Tuning an antibody Fv against a bacterial globin

The target is a bacterial globin, with the sequence MQALDPFGSIYAKVGSEKPFFSLVEAFYALVEQDEILRPLYPEDLTPAKEHLALFLIQRSGGRNTYSLERGHPRMRARHMPFKIGQKERDAWVKNMNQAIGETPEFTPHKEVMQDFFSEFATFMINQPH

The starting Fv, each chain numbered sequentially from its first residue, is VH: EVQLQESGAELMKPGASVKISCKATGYINIDDLTEWIKQRPGHSLEWIGEINADDGDSYYNEKVKGKVTFTADASSNTAYMQLSSLTSEDSAVYYCARSFFVIDYWGQGTTLTVSS VL: DIELTQSPATLSVTPGDSVSLSCRASQSVFENLHWYQQKSHESPRLLIKYGSVRLSGIPSRFSGSGSGTDFTLSINSVETEDFGVYFCQQRSGDPYTFGGGTKLDIK

All structures and effects described here come from computation, not experiment.

The first round makes the swap heavy Ser99Tyr, and with it in place, predicted binding is far weaker than for the starting design. The serine, in CDR-H3, hydrogen-bonds to target Arg74, whereas the tyrosine variant cannot be placed reliably on the target. The site probably lacks room for an aromatic ring, and serine stays.

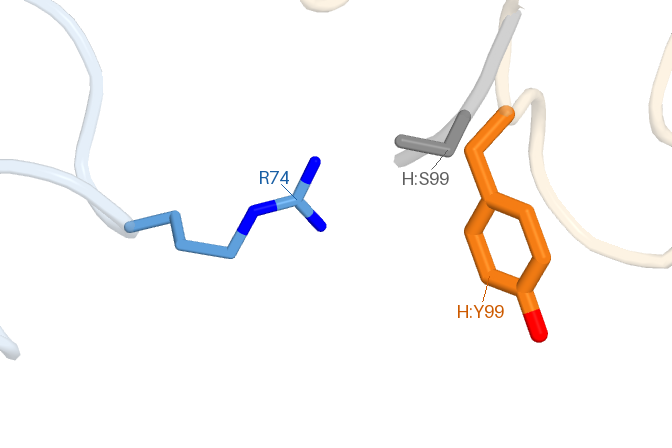
Heavy Ser99Tyr, laid onto the earlier pose beside target Arg74, with the old side chain gray, the new one orange and the target blue. The close-ups each come from a single predicted structure, whose polar contacts are dashed; the text counts only contacts that most of the models share.

Light Glu31Pro seems to help predicted binding greatly. This CDR-L1 glutamate has no stable partner, but proline rests against target Thr122 and Ile125. Its nonpolar ring plausibly suits that surface better than a charge, and may also stiffen the loop. Elsewhere, heavy Tyr27 picks up target Asp5, while heavy Phe100 loses some packing. The variant becomes the working design.

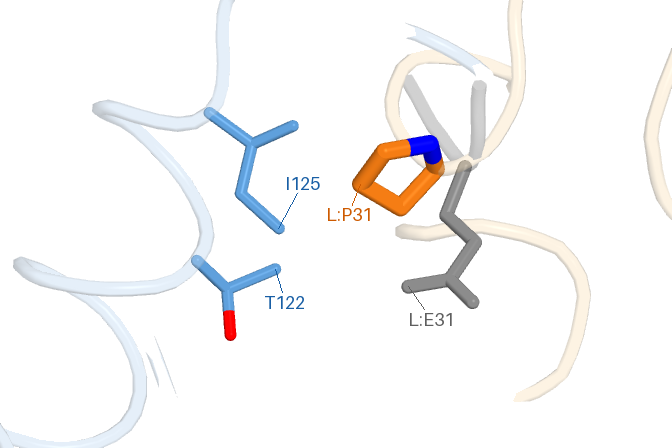
Light Glu31Pro near target Thr122 and Ile125, with the old binder laid onto the new pose.

With heavy Asp31His/Asp57Glu and light Asn32His/Ser92Ala, computed affinity rises. Heavy His31 gives up the aspartate's hydrogen bonds and lies against target Phe55, Gln58 and Arg59, while the longer heavy Glu57 reaches target Met75. Light His32 meets target Phe123 and hydrogen-bonds to the Ile125 backbone, and light Ala92 settles against target Pro128. Closer packing may outweigh the loss of bonds from heavy Glu35 and Ser99 to target Arg74. No swap can be credited alone, and all four are carried forward.

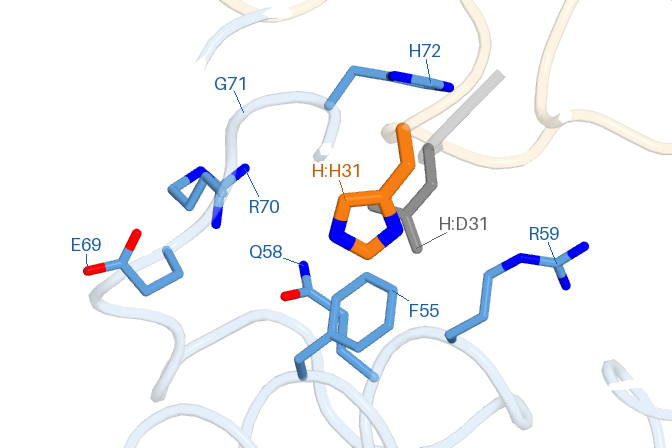
Heavy Asp31His with target Phe55, Gln58, Arg59 and His72.

The light Phe30Leu variant is predicted to bind about as tightly as the working design. Both residues lie against the target's terminal His129 and pair with it backbone to backbone, so this CDR-L1 contact apparently needs no aromatic ring. Phenylalanine is retained.

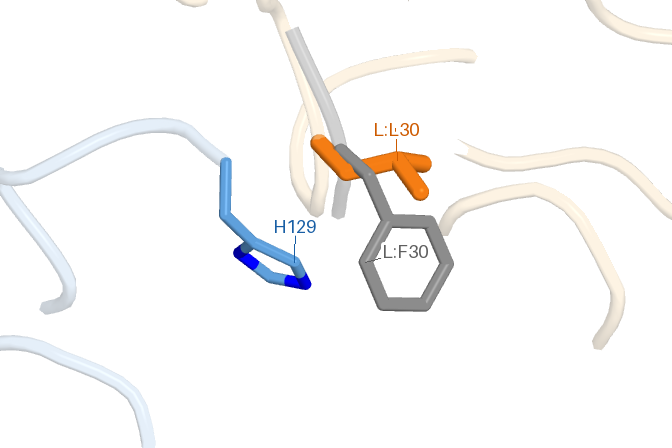
Light Phe30Leu beside target His129.

With heavy Ile30Leu/Asp54Glu/Asp55Met/Ser58Asp in place, modelled binding is about the same. Heavy residue 30 shifts from target Gln58 to Asn64. In CDR-H2, Glu54 loses the aspartate's salt bridge to target Arg70, Met55 gains packing on target Ser67 and Gly71, and Asp58 remains peripheral. Gains and losses may cancel, and the set is not adopted.

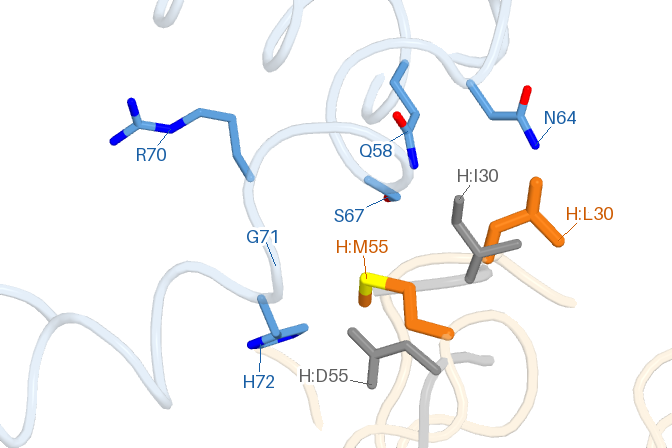
Heavy Ile30Leu/Asp55Met with target Gln58, Asn64, Ser67 and Gly71.

The combination of heavy Tyr27His/Ser99Leu and light Phe30Asn/Asp94Thr seems to hurt predicted binding. Heavy His27 loses the tyrosine's hold on target Asp5, and heavy Leu99 finds no lasting partner. Light Asn30 no longer pairs with target His129, and the neutral light Thr94 forfeits a salt bridge to target Arg78. Any of these losses could contribute, and the swaps are discarded.

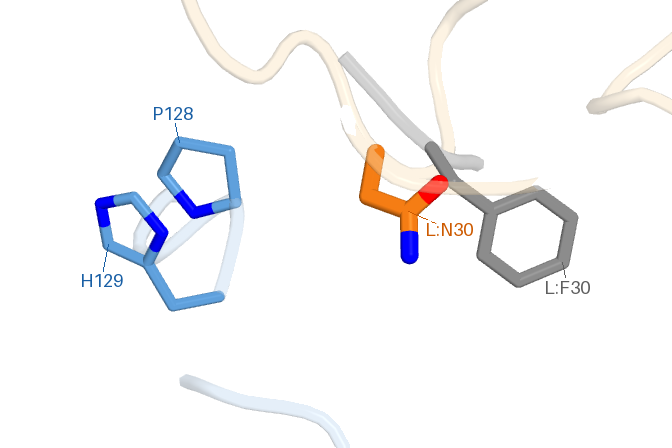
Light Phe30Asn near target Pro128 and His129.

With heavy Asn52Gln/Ser58Met and light Pro31Asn/Lys49Tyr, computed affinity falls sharply. No dependable pose emerges, so only the old contacts offer clues. The heavy residues, both in CDR-H2, only graze the target. The light swaps remove the proline that covers target Thr122 and Ile125 and the framework lysine that forms a salt bridge with target Glu119, making them the likelier causes. The working design stands.

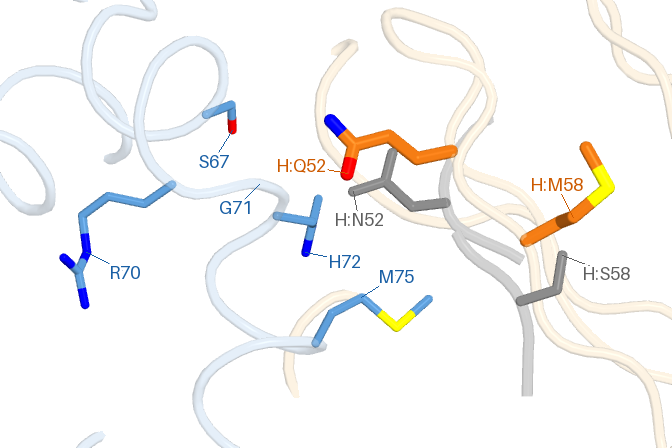
Heavy Asn52Gln/Ser58Met near target Arg70, Gly71, His72 and Met75.

The heavy Phe100Glu variant is expected to bind about as tightly as the working design. The CDR-H3 phenylalanine nestles among target Phe55, Arg59, His72, Pro73 and Phe116. Glutamate keeps only Arg59, but forms a salt bridge with it, which may compensate for the lost packing. Phenylalanine remains.

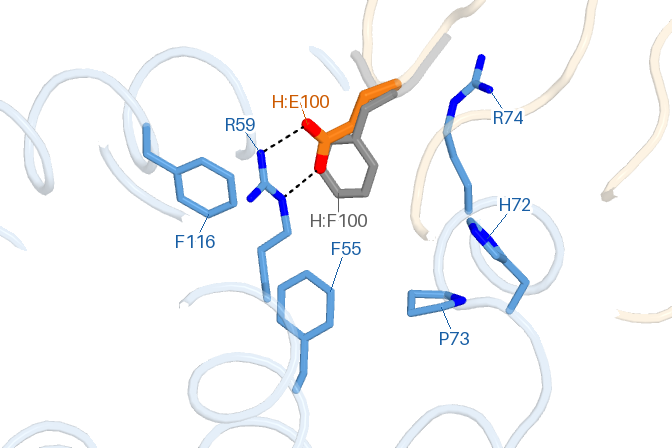
Heavy Phe100Glu among target Phe55, Arg59, His72, Pro73 and Phe116.

With heavy Ser58Met and light Tyr50Arg/Arg91Phe in place, predicted binding is weaker. Light Arg50, in CDR-L2, still lies against target Glu119 and Thr122, replacing the tyrosine's hydrogen bond to Glu119 with a salt bridge. Light Phe91 removes a positive charge from beside target Arg74 but hardly engages it, and heavy Met58 stays marginal. These contacts look harmless and leave the decline unexplained. The set is dropped.

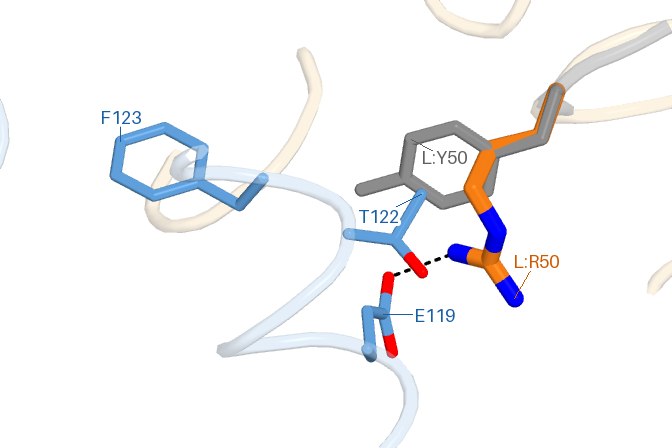
Light Tyr50Arg with target Glu119, Thr122 and Phe123.

Heavy Tyr59Gln seems not to matter for predicted binding. The CDR-H2 tyrosine covers target Met75 and Arg78, whereas glutamine only brushes Arg78. That packing evidently contributes little, although the working design keeps its tyrosine.

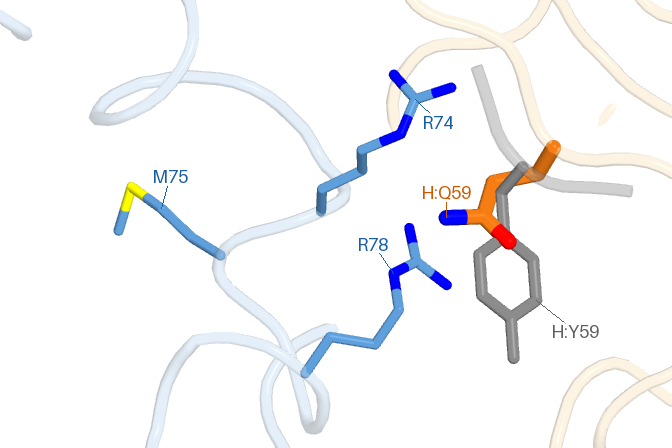
Heavy Tyr59Gln near target Arg74, Met75 and Arg78.

With heavy His31Asp, which restores the starting residue, computed affinity stays where it was. Aspartate gives up packing on target Phe55 and Arg59 but regains hydrogen bonds to Gln58 and His72. Either arrangement appears to serve, suggesting that the third round's gain owes more to its other swaps. Histidine is kept.

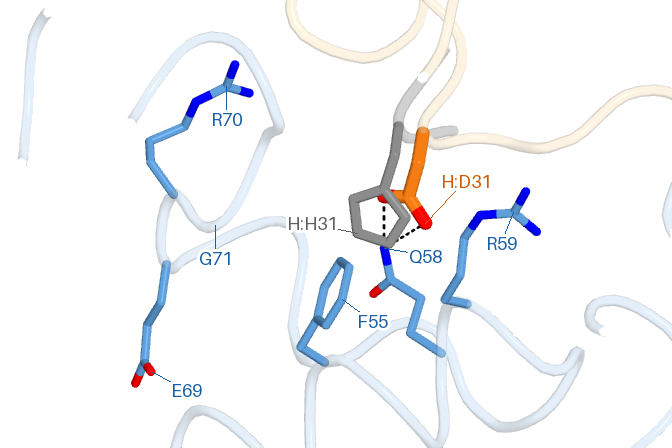
Heavy His31Asp with target Phe55, Gln58 and Arg59.

The variant carrying heavy Asp55Thr/Phe101Leu and light Phe30Ile/Tyr96Phe is predicted to bind less tightly than the working design. Heavy Phe101, in CDR-H3, spans target Phe116, Glu119, Phe120 and Phe123, and the smaller leucine no longer reaches Phe116. Light Phe96 lacks the hydroxyl that bonds to target Arg74 and Arg78, light Ile30 slips from target His129 to Pro128, and heavy Thr55 makes no stable contact. The blame cannot be apportioned, and none of the swaps is retained.

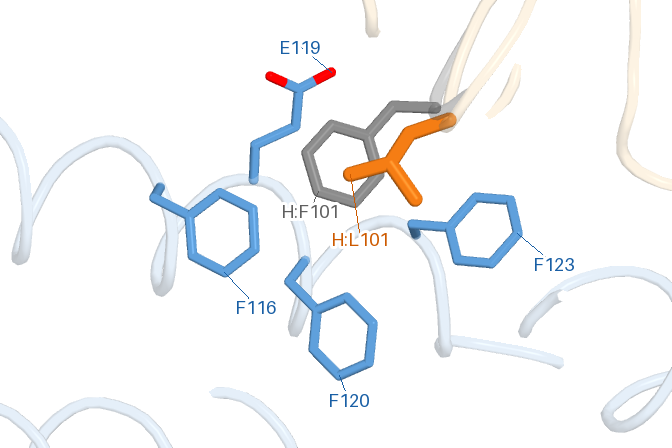
Heavy Phe101Leu against target Phe116, Glu119, Phe120 and Phe123.

With light Ser56Gly in place, modelled binding is about the same. The CDR-L2 serine only skims target Gln2, so losing that contact probably costs little. Serine stays.

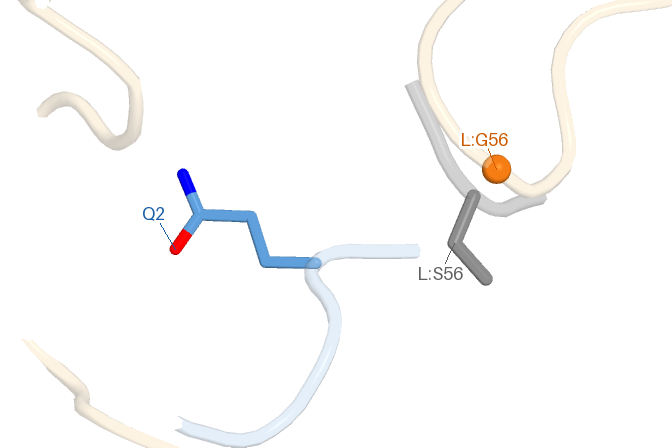
Light Ser56Gly near target Gln2.

Heavy Tyr27Phe/Phe101Leu together with light Phe30Pro seems to hurt predicted binding. Without its hydroxyl, heavy residue 27 lets go of target Asp5, and heavy Leu101 again falls short of target Phe116. Light Pro30, which has no backbone amide hydrogen, loses the pairing with target His129. Both variants carrying heavy Leu101 thus fare worse, but both also disturb light residue 30, so the causes remain entangled. The working design is unchanged.

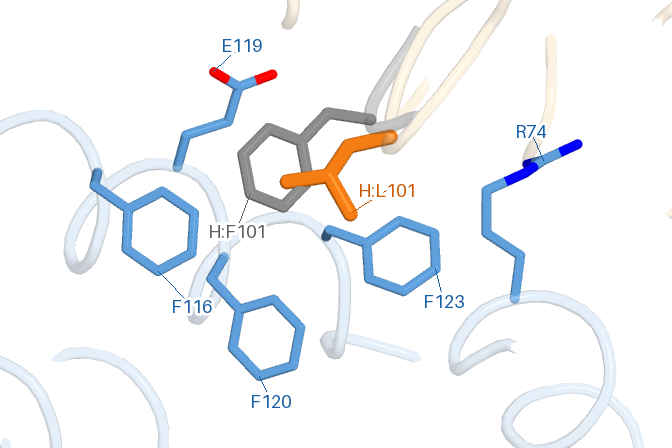
Heavy Phe101Leu with target Arg74, Phe116, Glu119, Phe120 and Phe123.

With heavy Ile30Lys/Asp55Thr and light Gly93Ser, computed affinity rises. The direct changes are modest: heavy Lys30 leaves target Gln58 and just reaches Asn64, heavy Thr55 rests on target Ser67, and light residue 93 stays out of steady contact. Elsewhere, heavy Glu35 and Ser99 recover their bonds to target Arg74, and heavy His31 hydrogen-bonds to target Gln58. The benefit may therefore be indirect, through better seating of the loops, although the same bonds also appear in weaker variants. All three swaps enter the working design.

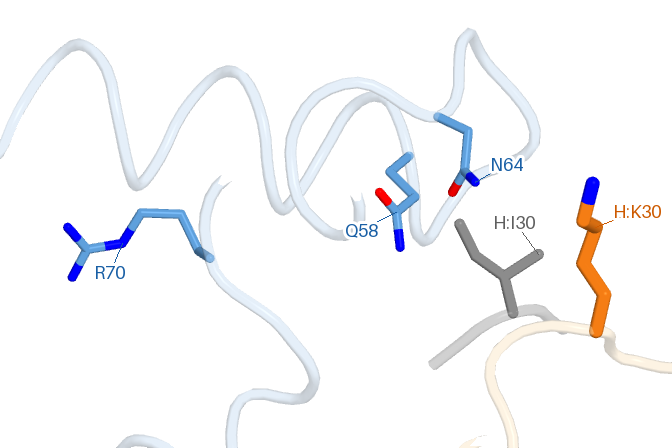
Heavy Ile30Lys near target Gln58, Asn64 and Arg70.

The light Ser56Thr variant is expected to bind about as tightly as the working design. Serine now hydrogen-bonds to target Gln2, and threonine's hydroxyl does likewise. Its extra methyl group adds nothing apparent, and the swap is not taken up.

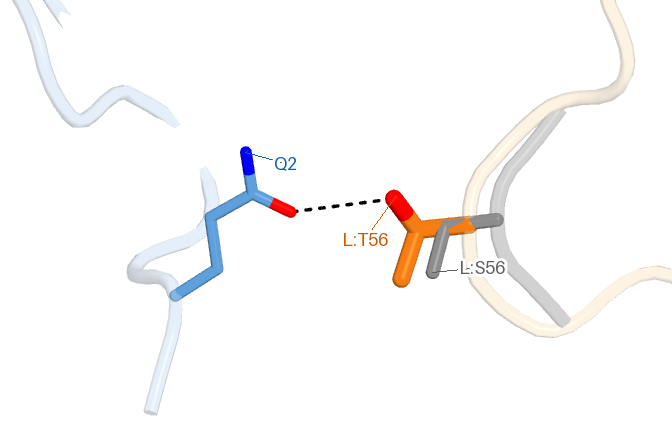
Light Ser56Thr beside target Gln2.

With heavy Tyr59Phe and light Ser28Lys/Phe30Asp/Tyr50Phe in place, predicted binding is far weaker. Light Phe50 keeps its packing and adds target Phe123, but cannot hydrogen-bond to Glu119. Light Asp30 replaces backbone pairing and packing on target His129 with side-chain hydrogen bonds, while light Lys28 preserves the serine's contacts. Heavy Phe59 moves from target Arg78 to Arg74, and heavy Leu33 and Glu35 lose their hold on Arg74. The cost may be spread across these sites, and the set is rejected.

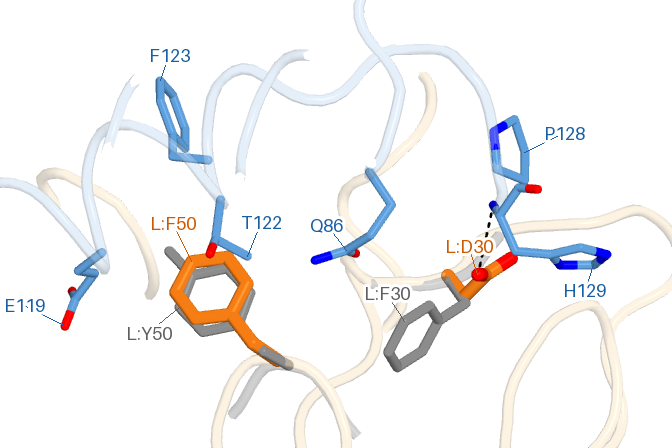
Light Tyr50Phe/Phe30Asp with target Glu119, Thr122, Phe123, Pro128 and His129.

The best design overall comes from the fifteenth round and is predicted to bind far better than the start, with a confidently modelled interface. It carries heavy Ile30Lys/Asp31His/Asp55Thr/Asp57Glu and light Glu31Pro/Asn32His/Ser92Ala/Gly93Ser.

Its sequence is VH: EVQLQESGAELMKPGASVKISCKATGYINKHDLTEWIKQRPGHSLEWIGEINADTGESYYNEKVKGKVTFTADASSNTAYMQLSSLTSEDSAVYYCARSFFVIDYWGQGTTLTVSS VL: DIELTQSPATLSVTPGDSVSLSCRASQSVFPHLHWYQQKSHESPRLLIKYGSVRLSGIPSRFSGSGSGTDFTLSINSVETEDFGVYFCQQRASDPYTFGGGTKLDIK

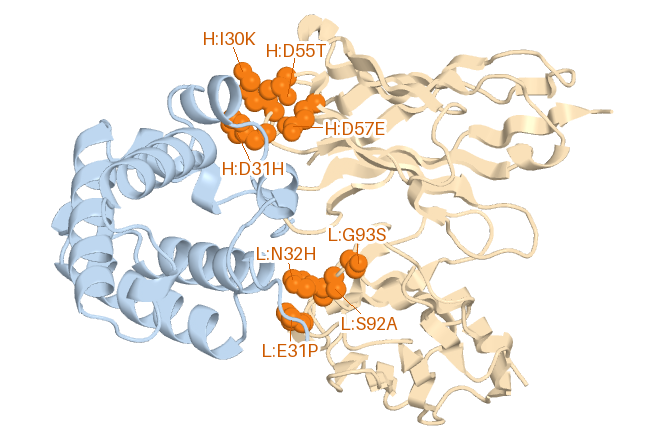
The final complex, with the target pale blue, the binder pale orange and side chains that differ from the start as orange spheres.

The predictions favor a binder that meets target Arg74 and Arg78 with acidic and hydroxyl groups, supplied here by heavy Glu35, Glu50 and Ser99 and light Asp94 and Tyr96. Heavy position 99 appears to need a small side chain. At the target's Thr122 and Ile125 they favor a compact nonpolar residue, light Pro31, the only swap shown to help by itself.

Less certainly, because the evidence comes from combined swaps, they favor an aromatic ring at heavy 101 against target Phe116, Phe120 and Phe123, light Lys49 and Tyr50 around target Glu119, and heavy Tyr27 at target Asp5. At light 30, phenylalanine or leucine preserves the backbone pairing with target His129. There is more freedom at heavy 31, 59 and 100 and light 56, where the alternatives tried leave predicted binding about level. The changes to avoid are bulk at heavy 99, a return to polar residues at light 31 and, more tentatively, shrinking heavy Phe101 or removing the tyrosine hydroxyls that bond to the target's charged residues.